Interviewer: Which surface of the target does the binder cover?

Designer: A patch of helices and loops on an anti-sigma factor antagonist from Nocardiaceae, where acidic and polar side chains sit among nonpolar ones. The binder is a nanobody that reaches it mainly through its CDR3 loop, with some contact from CDR1. All structures and effects on binding here are computed, not measured.

Interviewer: The target sequence is: MTVTEPVADFIAHIADQEPPAHTTRYSLDSESYSADYAVLRASGELDMSARVDFVETLDRMATENAHVRVDLSEVSFMYSGVANAIIDNARINDGTVSVFAPTRPVRMILDVLGGGDLVVDQ

The starting nanobody is: QVQLVESGGSLVQPGGSLRLSCAASGRTDSVRTMGWFRQAPGKEREFVAAIIWSDGSTNYADSAKGRFTLSRDNTKNTVYLQMNSLKPDDTAVYYCAAGFQKILSTEERYYKYWGQGTQVTVSS

Computed backbone of the complex, before any changes:
């Protein structure tokens, strides 16, 4: 049965325009602790599709804050390009960025790429 | 919480020189870049020059190259913009800006703290 009014068009339009975030296998959340300190919380699978979003999010947070902690505790997978983005930002900004990476697979990627000194216990 | 105070803006003849100062105070230990922007009447604010606090490297807008020199005094948390060969087109309010990233950016979004500005007028 076909509705001939704008309602049918509206329903079809909504079905075709799912937000991209619903289809991603990761999330990024920023949280301000103080005027110049923020935490970037990542979760899920930071694959190649996450790289641009992660780079842009970290760049914005490093612009707005003197210190950024990247919390990777809920990350199950991290593509090396994301790890390099973290390391590159930290090297440019004289170690503004620290990383909480309590899981072994994520920690190993950081270590292999030369970012082990960025890892903090909390 | 960084406060920036500009000084040195004045009325000057074409071909003249001025030295602007920007003193930073407050929690300045995390400031990595200082910049100068300017806004002429009826125009958008535009980049003039930037300097990296730690090593003194600089970036200049094309309109400033060869005429303006940006320098720093780490002991006073102050940057200086020496402006030579001034032209009427240099008439503007000059703003000092401070950023957390060690990047010589021409974009305002990289500068979190801003001064109130100092007026430079180049006129006969």
């Amino acid at each position: 049965m076909t509705v001939t009014e704008p309602v049918a068009d509206f329903i079809a339009h909504i079905a075709d325009q799912e937000p991209p975030a619903h289809t991603t296998r990761y999330s990024l959340d920023s949280e301000s602790y103080s005027a110049d300190y923020a935490v970037l919380r990542a979760s899920g699978e930071l694959d190649m599709s996450a790289r641009v979003d992660f780079v842009e999010t970290l760049d914005r947070m490093a612009t707005e804050n003197a210190h950024v902690r990247v919390d990777l505790s809920e990350v199950s997978f991290m593509y090396s390009g994301v790890a390099n983005a973290i390391i590159d930002n930290a090297r440019i900004n004289d170690g503004t960025v620290s990383v909480f990476a309590p899981t072994r697979p994520v920690r190993m990627i950081l270590d292999v790429l030369g970012g082990g000194d960025l890892v903090v216990d909390q | 919480q960084v406060q920036l105070v500009e000084s040195g803006g004045s009325l000057v003849q074409p071909g003249g020189s001025l030295r602007l100062s920007c003193a930073a105070s407050g929690r300045t230990d995390s400031v990595r870049t200082m910049g100068w922007f300017r806004q002429a009447p009826g125009k958008e604010r535009e980049f003039v020059a930037a300097i990296i606090w730690s090593d003194g490297s600089t970036n200049y807008a094309d309109s400033a190259k060869g005429r303006f020199t940006l320098s720093r005094d780490n002991t006073k948390n102050t940057v200086y913009l020496q402006m030579n060969s001034l032209k009427p087109d240099d008439t503007a309010v000059y703003y000092c800006a401070a950023g957390f990233q060690k990047i010589l950016s021409t974009e305002e979004r990289y500068y979190k703290y801003w001064g109130q500005g100092t007026q430079v007028t180049v006129s006969s």

Numbering runs sequentially along each chain, without an antibody scheme, and each design is compared with the parent sequence, the best so far. In the binder's CDR3, Gln101 hydrogen-bonds to target Asp59, Thr63 and Asn93 and touches Ala62. Can the Q101R design out-bind the parent sequence?

Designer: Yes, it is predicted to, and the change is kept. Arg101 forms a salt bridge with target Asp59, retains Ala62 and Thr63, and reaches Ile92. Its long, charged side chain probably suits this mixed acidic and nonpolar surface.

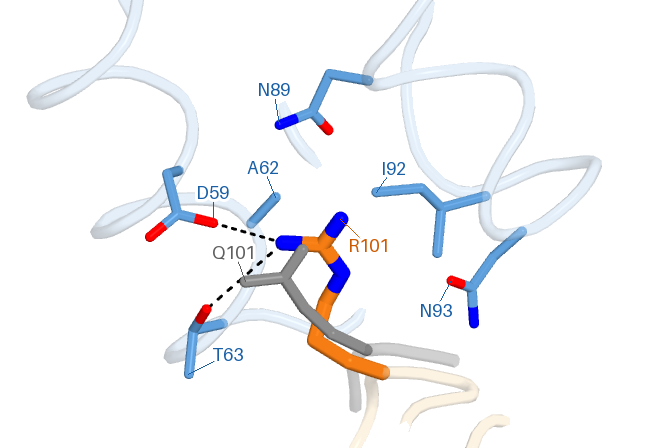
Q101R near target Asp59, Thr63 and Ile92, with the old side chain gray, the new one orange and target residues blue. The close-ups each come from a single predicted structure, whose polar contacts are dashed; a bond that most other predictions lack is treated as absent in the text.

Interviewer: Binder Phe100, also in CDR3, rests against target Asp36, Glu64, Asn65 and Ala66. Is F100M a gain or a loss?

Designer: A large predicted loss. Methionine keeps Asn65 and Ala66 but gives up Asp36 and Glu64. A flexible chain seemingly cannot cover what the flat ring does.

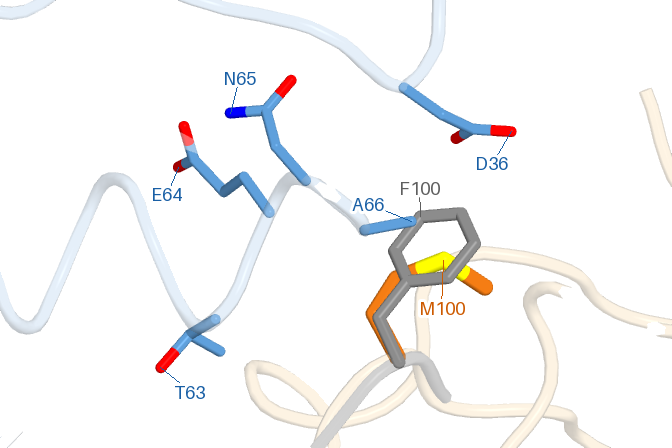
F100M near target Asp36, Glu64, Asn65 and Ala66, with the old binder laid onto the new pose.

Interviewer: Further along CDR3, Ile103 touches target Ile92. Is I103L harmful or helpful?

Designer: Harmful, the predictions suggest. Leucine finds no lasting contact, and binder Arg101 also loses Ile92. Isoleucine's branching near the backbone may matter to the fit.

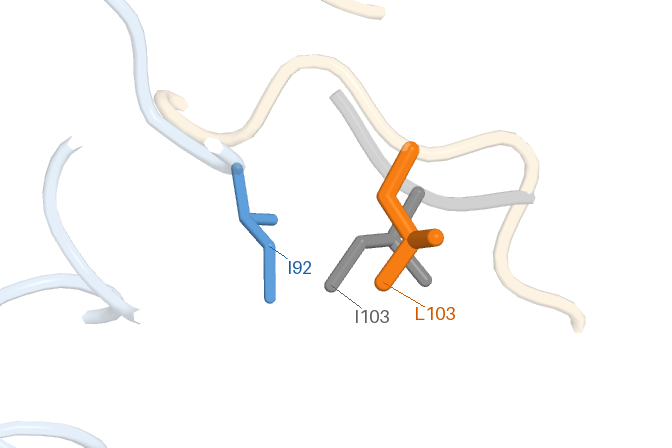
I103L beside target Ile92.

Interviewer: Binder Tyr110, in CDR3, now lies against target Thr63. What is your verdict on Y110T: a help, a hindrance or neither?

Designer: A major hindrance, as modelled. Threonine only grazes Thr63. Binder Phe100 and Lys112 lose their contacts with target Asp36, and Arg101 leaves target Ile92, so the short side chain may unsettle the whole loop.

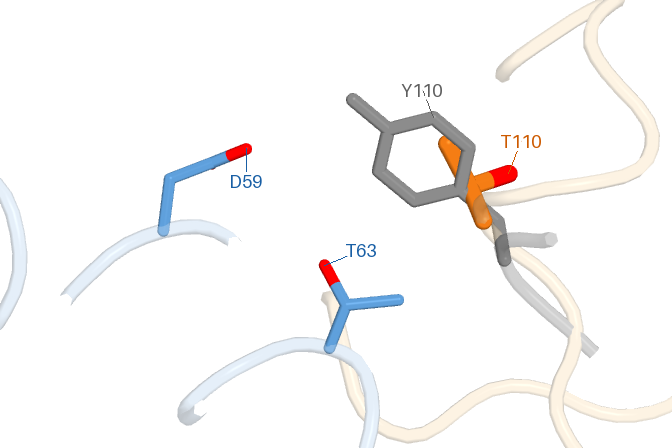
Y110T with target Asp59 and Thr63.

Interviewer: Does the nanobody bind better with I103F, which replaces the isoleucine touching target Ile92?

Designer: No, it is expected to bind worse. The ring makes no stable contact, and binder Arg101 shifts from target Ile92 toward Asn93. Extra hydrophobic bulk appears to be no substitute for shape.

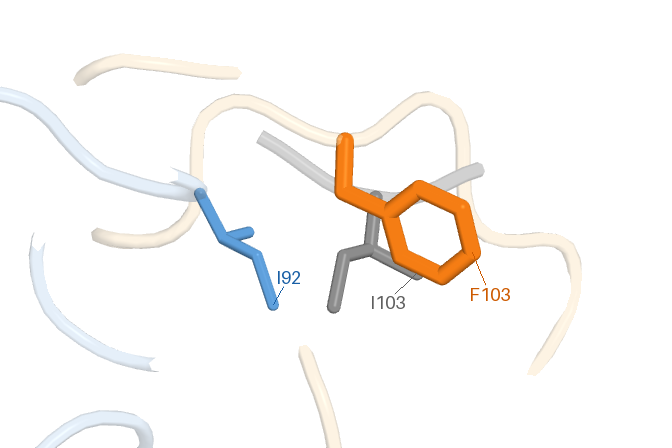
I103F next to target Ile92.

Interviewer: Tyr113, at the end of the binder's CDR3, leans on target Asp36 and hydrogen-bonds to it. Is the Y113L design predicted to bind more strongly?

Designer: No, far more weakly. Leucine has no hydroxyl to offer and loses touch with the target. Binder Arg27 gains a salt bridge to Asp36, but Phe100 and Lys112 lose that partner, suggesting that the tyrosine helps hold its neighbours there.

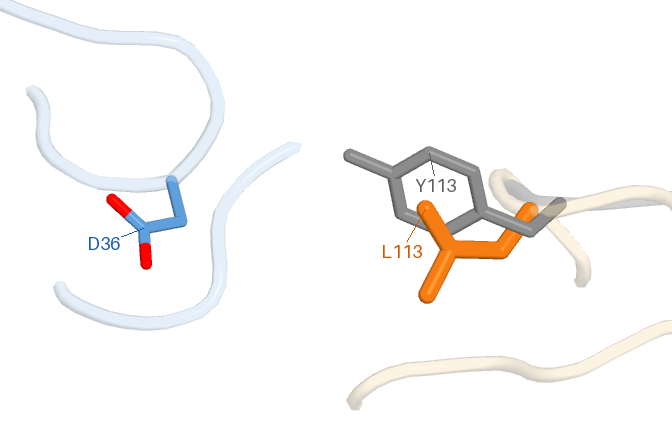
Y113L beside target Asp36.

Interviewer: F100W enlarges the binder ring that covers target Asp36 and Glu64 through Ala66. Can this design out-bind the parent sequence?

Designer: No, it falls far short in the predictions. The binder cannot be placed reliably, so its new contacts are unknown. Tryptophan may simply be too large.

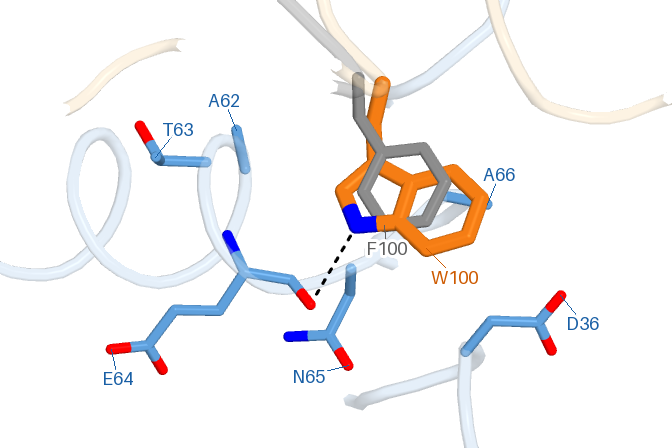
F100W among target Asp36, Glu64, Asn65 and Ala66.

Interviewer: Arg109 in the binder's CDR3 makes a salt bridge with target Asp59. Is R109Q a gain or a loss?

Designer: Seemingly a loss, as computed. Glutamine just brushes target Thr63, and binder Arg101 trades target Ile92 for Asn93. Removing a positive charge beside an acidic surface is a plausible cause.

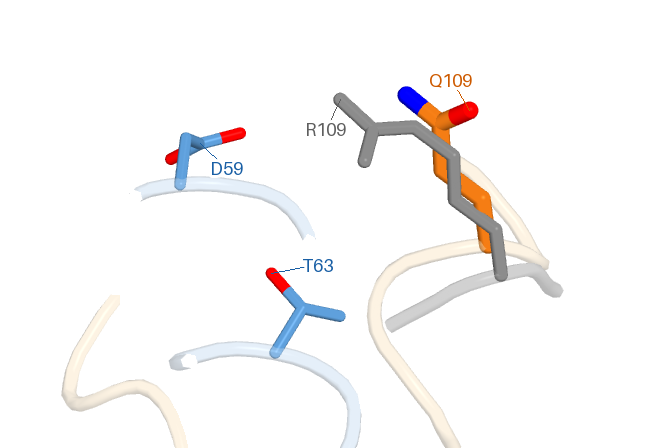
R109Q near target Asp59 and Thr63.

Interviewer: Y110M puts methionine where the binder's tyrosine meets target Thr63. Is that harmful or helpful?

Designer: Helpful, by prediction, so it joins Q101R in the parent sequence. Methionine itself hardly meets Thr63. Binder Arg101, however, exchanges its salt bridge to target Asp59 and hydrogen bond to Thr63 for hydrogen bonds to the backbone and side chain of target Asn89. The benefit may come from that rearrangement, which threonine does not produce.

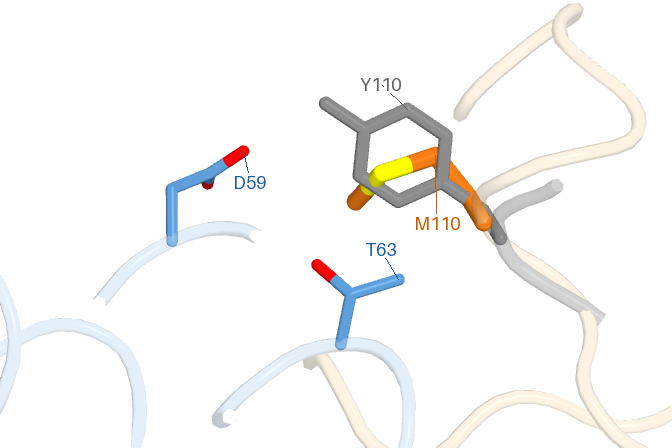
Y110M alongside target Asp59 and Thr63.

Interviewer: Binder Phe100 still covers target Asp36 and Glu64 through Ala66, and binder Ile103 meets target Ile92. What is your verdict on F100N+I103V?

Designer: A severe predicted hindrance, with no dependable bound arrangement. Losing the ring would fit the other results at position 100, but the effects of the two changes cannot be separated.

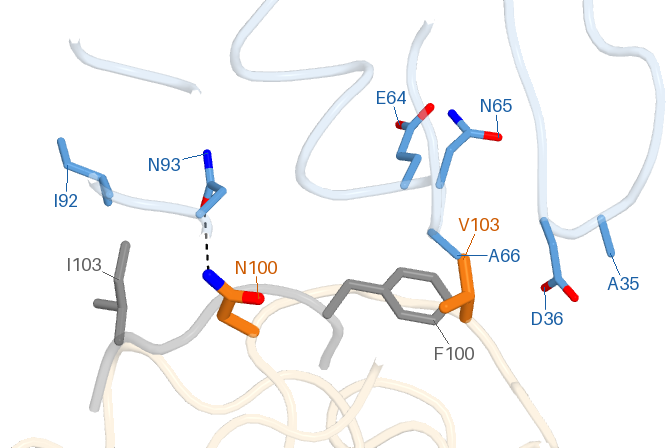
F100N+I103V with target Asp36, Glu64, Ala66 and Ile92.

Interviewer: F100K places a positive charge where that ring touches target Asp36 and Glu64. Does the nanobody bind better with it?

Designer: No, modelled binding is much worse, and the binder's placement is uncertain. Despite its acids, this spot seems to need a fitted ring more than an opposite charge.

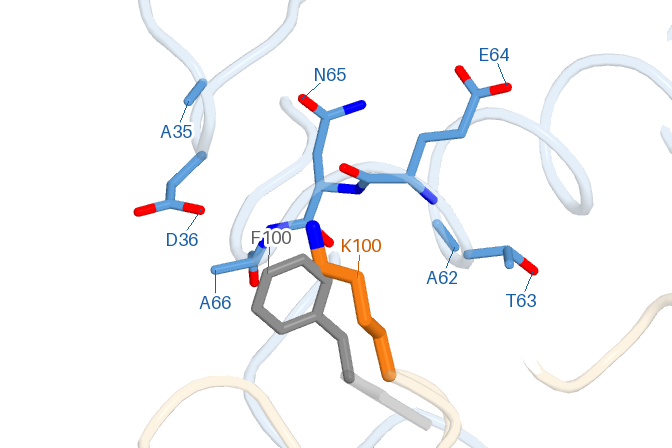
F100K near target Asp36, Glu64, Asn65 and Ala66.

Interviewer: Y113V removes the binder tyrosine that hydrogen-bonds to target Asp36. Is this design predicted to bind more strongly?

Designer: No, it appears much weaker, and no trustworthy complex emerges. Valine is short and its side chain cannot donate a hydrogen bond, so it probably leaves Asp36 unserved.

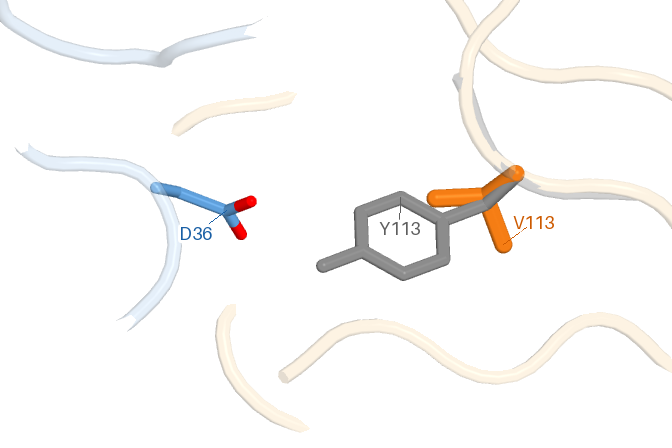
Y113V beside target Asp36, with the variant laid onto the earlier design's pose.

Interviewer: Y113H swaps that same partner of target Asp36 for another polar ring. Can it out-bind the parent sequence?

Designer: No, it is computed to fall far short, again without a reliable structure. Histidine can donate a hydrogen bond, but perhaps lacks the reach of tyrosine's hydroxyl.

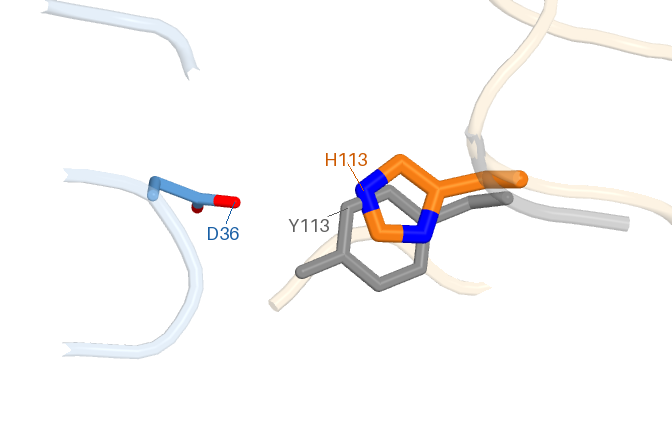
Y113H next to target Asp36.

Interviewer: Binder Arg101 now lies along target Ala62, Thr63 and Ile92 and hydrogen-bonds to Asn89. Is the reversal R101Q a gain or a loss?

Designer: A predicted loss. Glutamine recovers its hydrogen bonds to target Asp59, Thr63 and Asn93, but misses Asn89 and Ile92. Arginine's longer reach appears to be worth more.

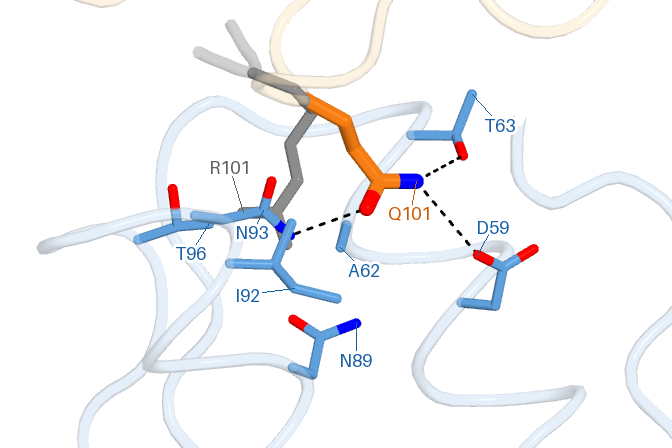
R101Q among target Asp59, Thr63, Asn89, Ile92 and Asn93.

Interviewer: R101K keeps the charge of the arginine that reaches target Asn89 and Ile92. Is it harmful or helpful?

Designer: Very harmful, according to the predictions. Lysine forms a salt bridge with target Asp59 and contacts Ala62, Thr63 and Asn93, yet also misses Asn89 and Ile92. Arginine's broad, hydrogen-bonding tip seems to matter beyond its charge. The contacts do not explain why lysine costs more than glutamine.

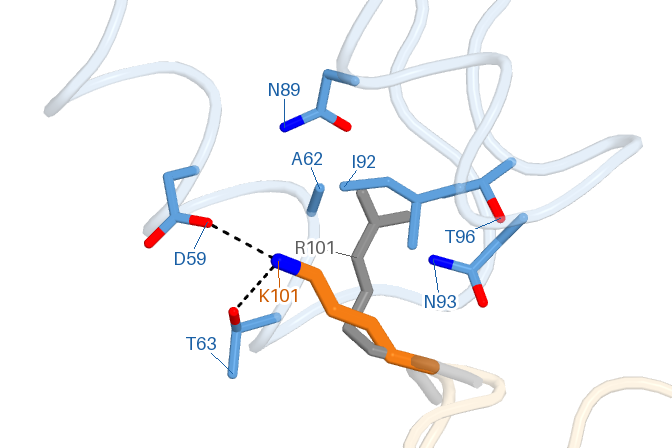
R101K with target Asp59, Thr63, Asn89 and Ile92.

Interviewer: In the binder's CDR1, Ser30 touches target Ala66, and Arg32 hydrogen-bonds to the backbone of target Asp94. Is S30D+R32H a help, a hindrance or neither?

Designer: A predicted help, and both changes enter the parent sequence. Asp30 keeps Ala66 and adds a hydrogen bond to target His67, on a strand. His32 only skims target Asn93, while binder Arg101 gains a hydrogen bond to that residue. A carboxylate is a good partner for histidine, which may explain the gain, but neither change can be credited alone.

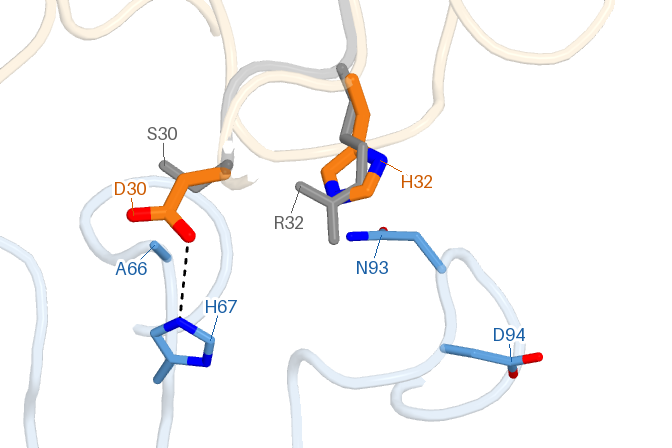
S30D+R32H near target Ala66, His67, Asn93 and Asp94.

Interviewer: Binder Arg109 now has only glancing contact with target Asp59 and Thr63. Is the R109Y design predicted to bind more strongly?

Designer: No, far more weakly, with no convincing placement on the target. Such light contacts do not explain so large a drop, though the charge may help at a distance, which would also fit the glutamine result.

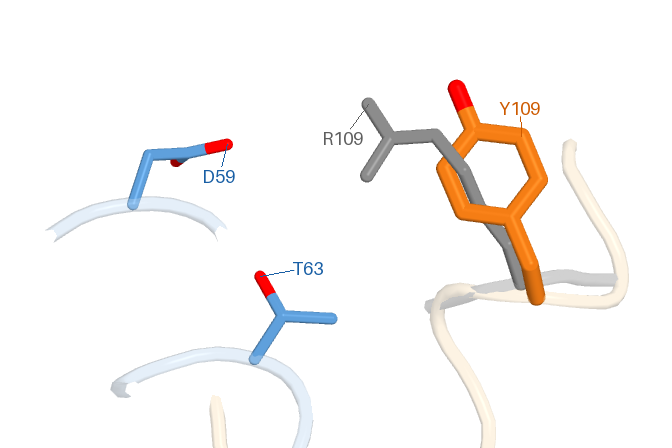
R109Y near target Asp59 and Thr63, with the variant laid onto the earlier design's pose.

Interviewer: Which design comes out best overall?

Designer: The one carrying S30D+R32H+Q101R+Y110M. It is predicted to bind far better than the starting nanobody, and its interface is modelled with confidence.

Its sequence is: QVQLVESGGSLVQPGGSLRLSCAASGRTDDVHTMGWFRQAPGKEREFVAAIIWSDGSTNYADSAKGRFTLSRDNTKNTVYLQMNSLKPDDTAVYYCAAGFRKILSTEERMYKYWGQGTQVTVSS

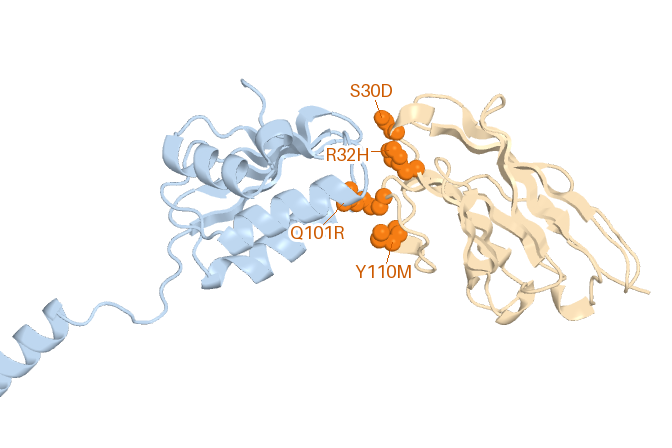
The whole final complex, with the target pale blue, the binder pale orange and side chains that differ from the start as orange spheres.

Interviewer: What does this target want from a binder?

Designer: The predictions favor an interface carried by CDR3. On one side, binder Phe100 spreads its ring over target Asp36 and Glu64 through Ala66, while binder Tyr113 and Lys112 offer Asp36 a hydroxyl and a positive charge. On the other, binder Arg101 stretches from target Ala62 and Thr63 to Asn89, Ile92 and Asn93, with binder Lys102 against Asn93 and Ile103 against Ile92.

Around that core, they favor arginine at binder position 109, flexible methionine at 110, and aspartate at 30 together with histidine at 32. They argue against removing the charge at 109, shortening 110 to threonine, or putting aliphatic residues at 113. They also warn against trusting chemical resemblance: tryptophan at 100, lysine at 101, leucine at 103 and histidine at 113 all look conservative, and all lower predicted binding.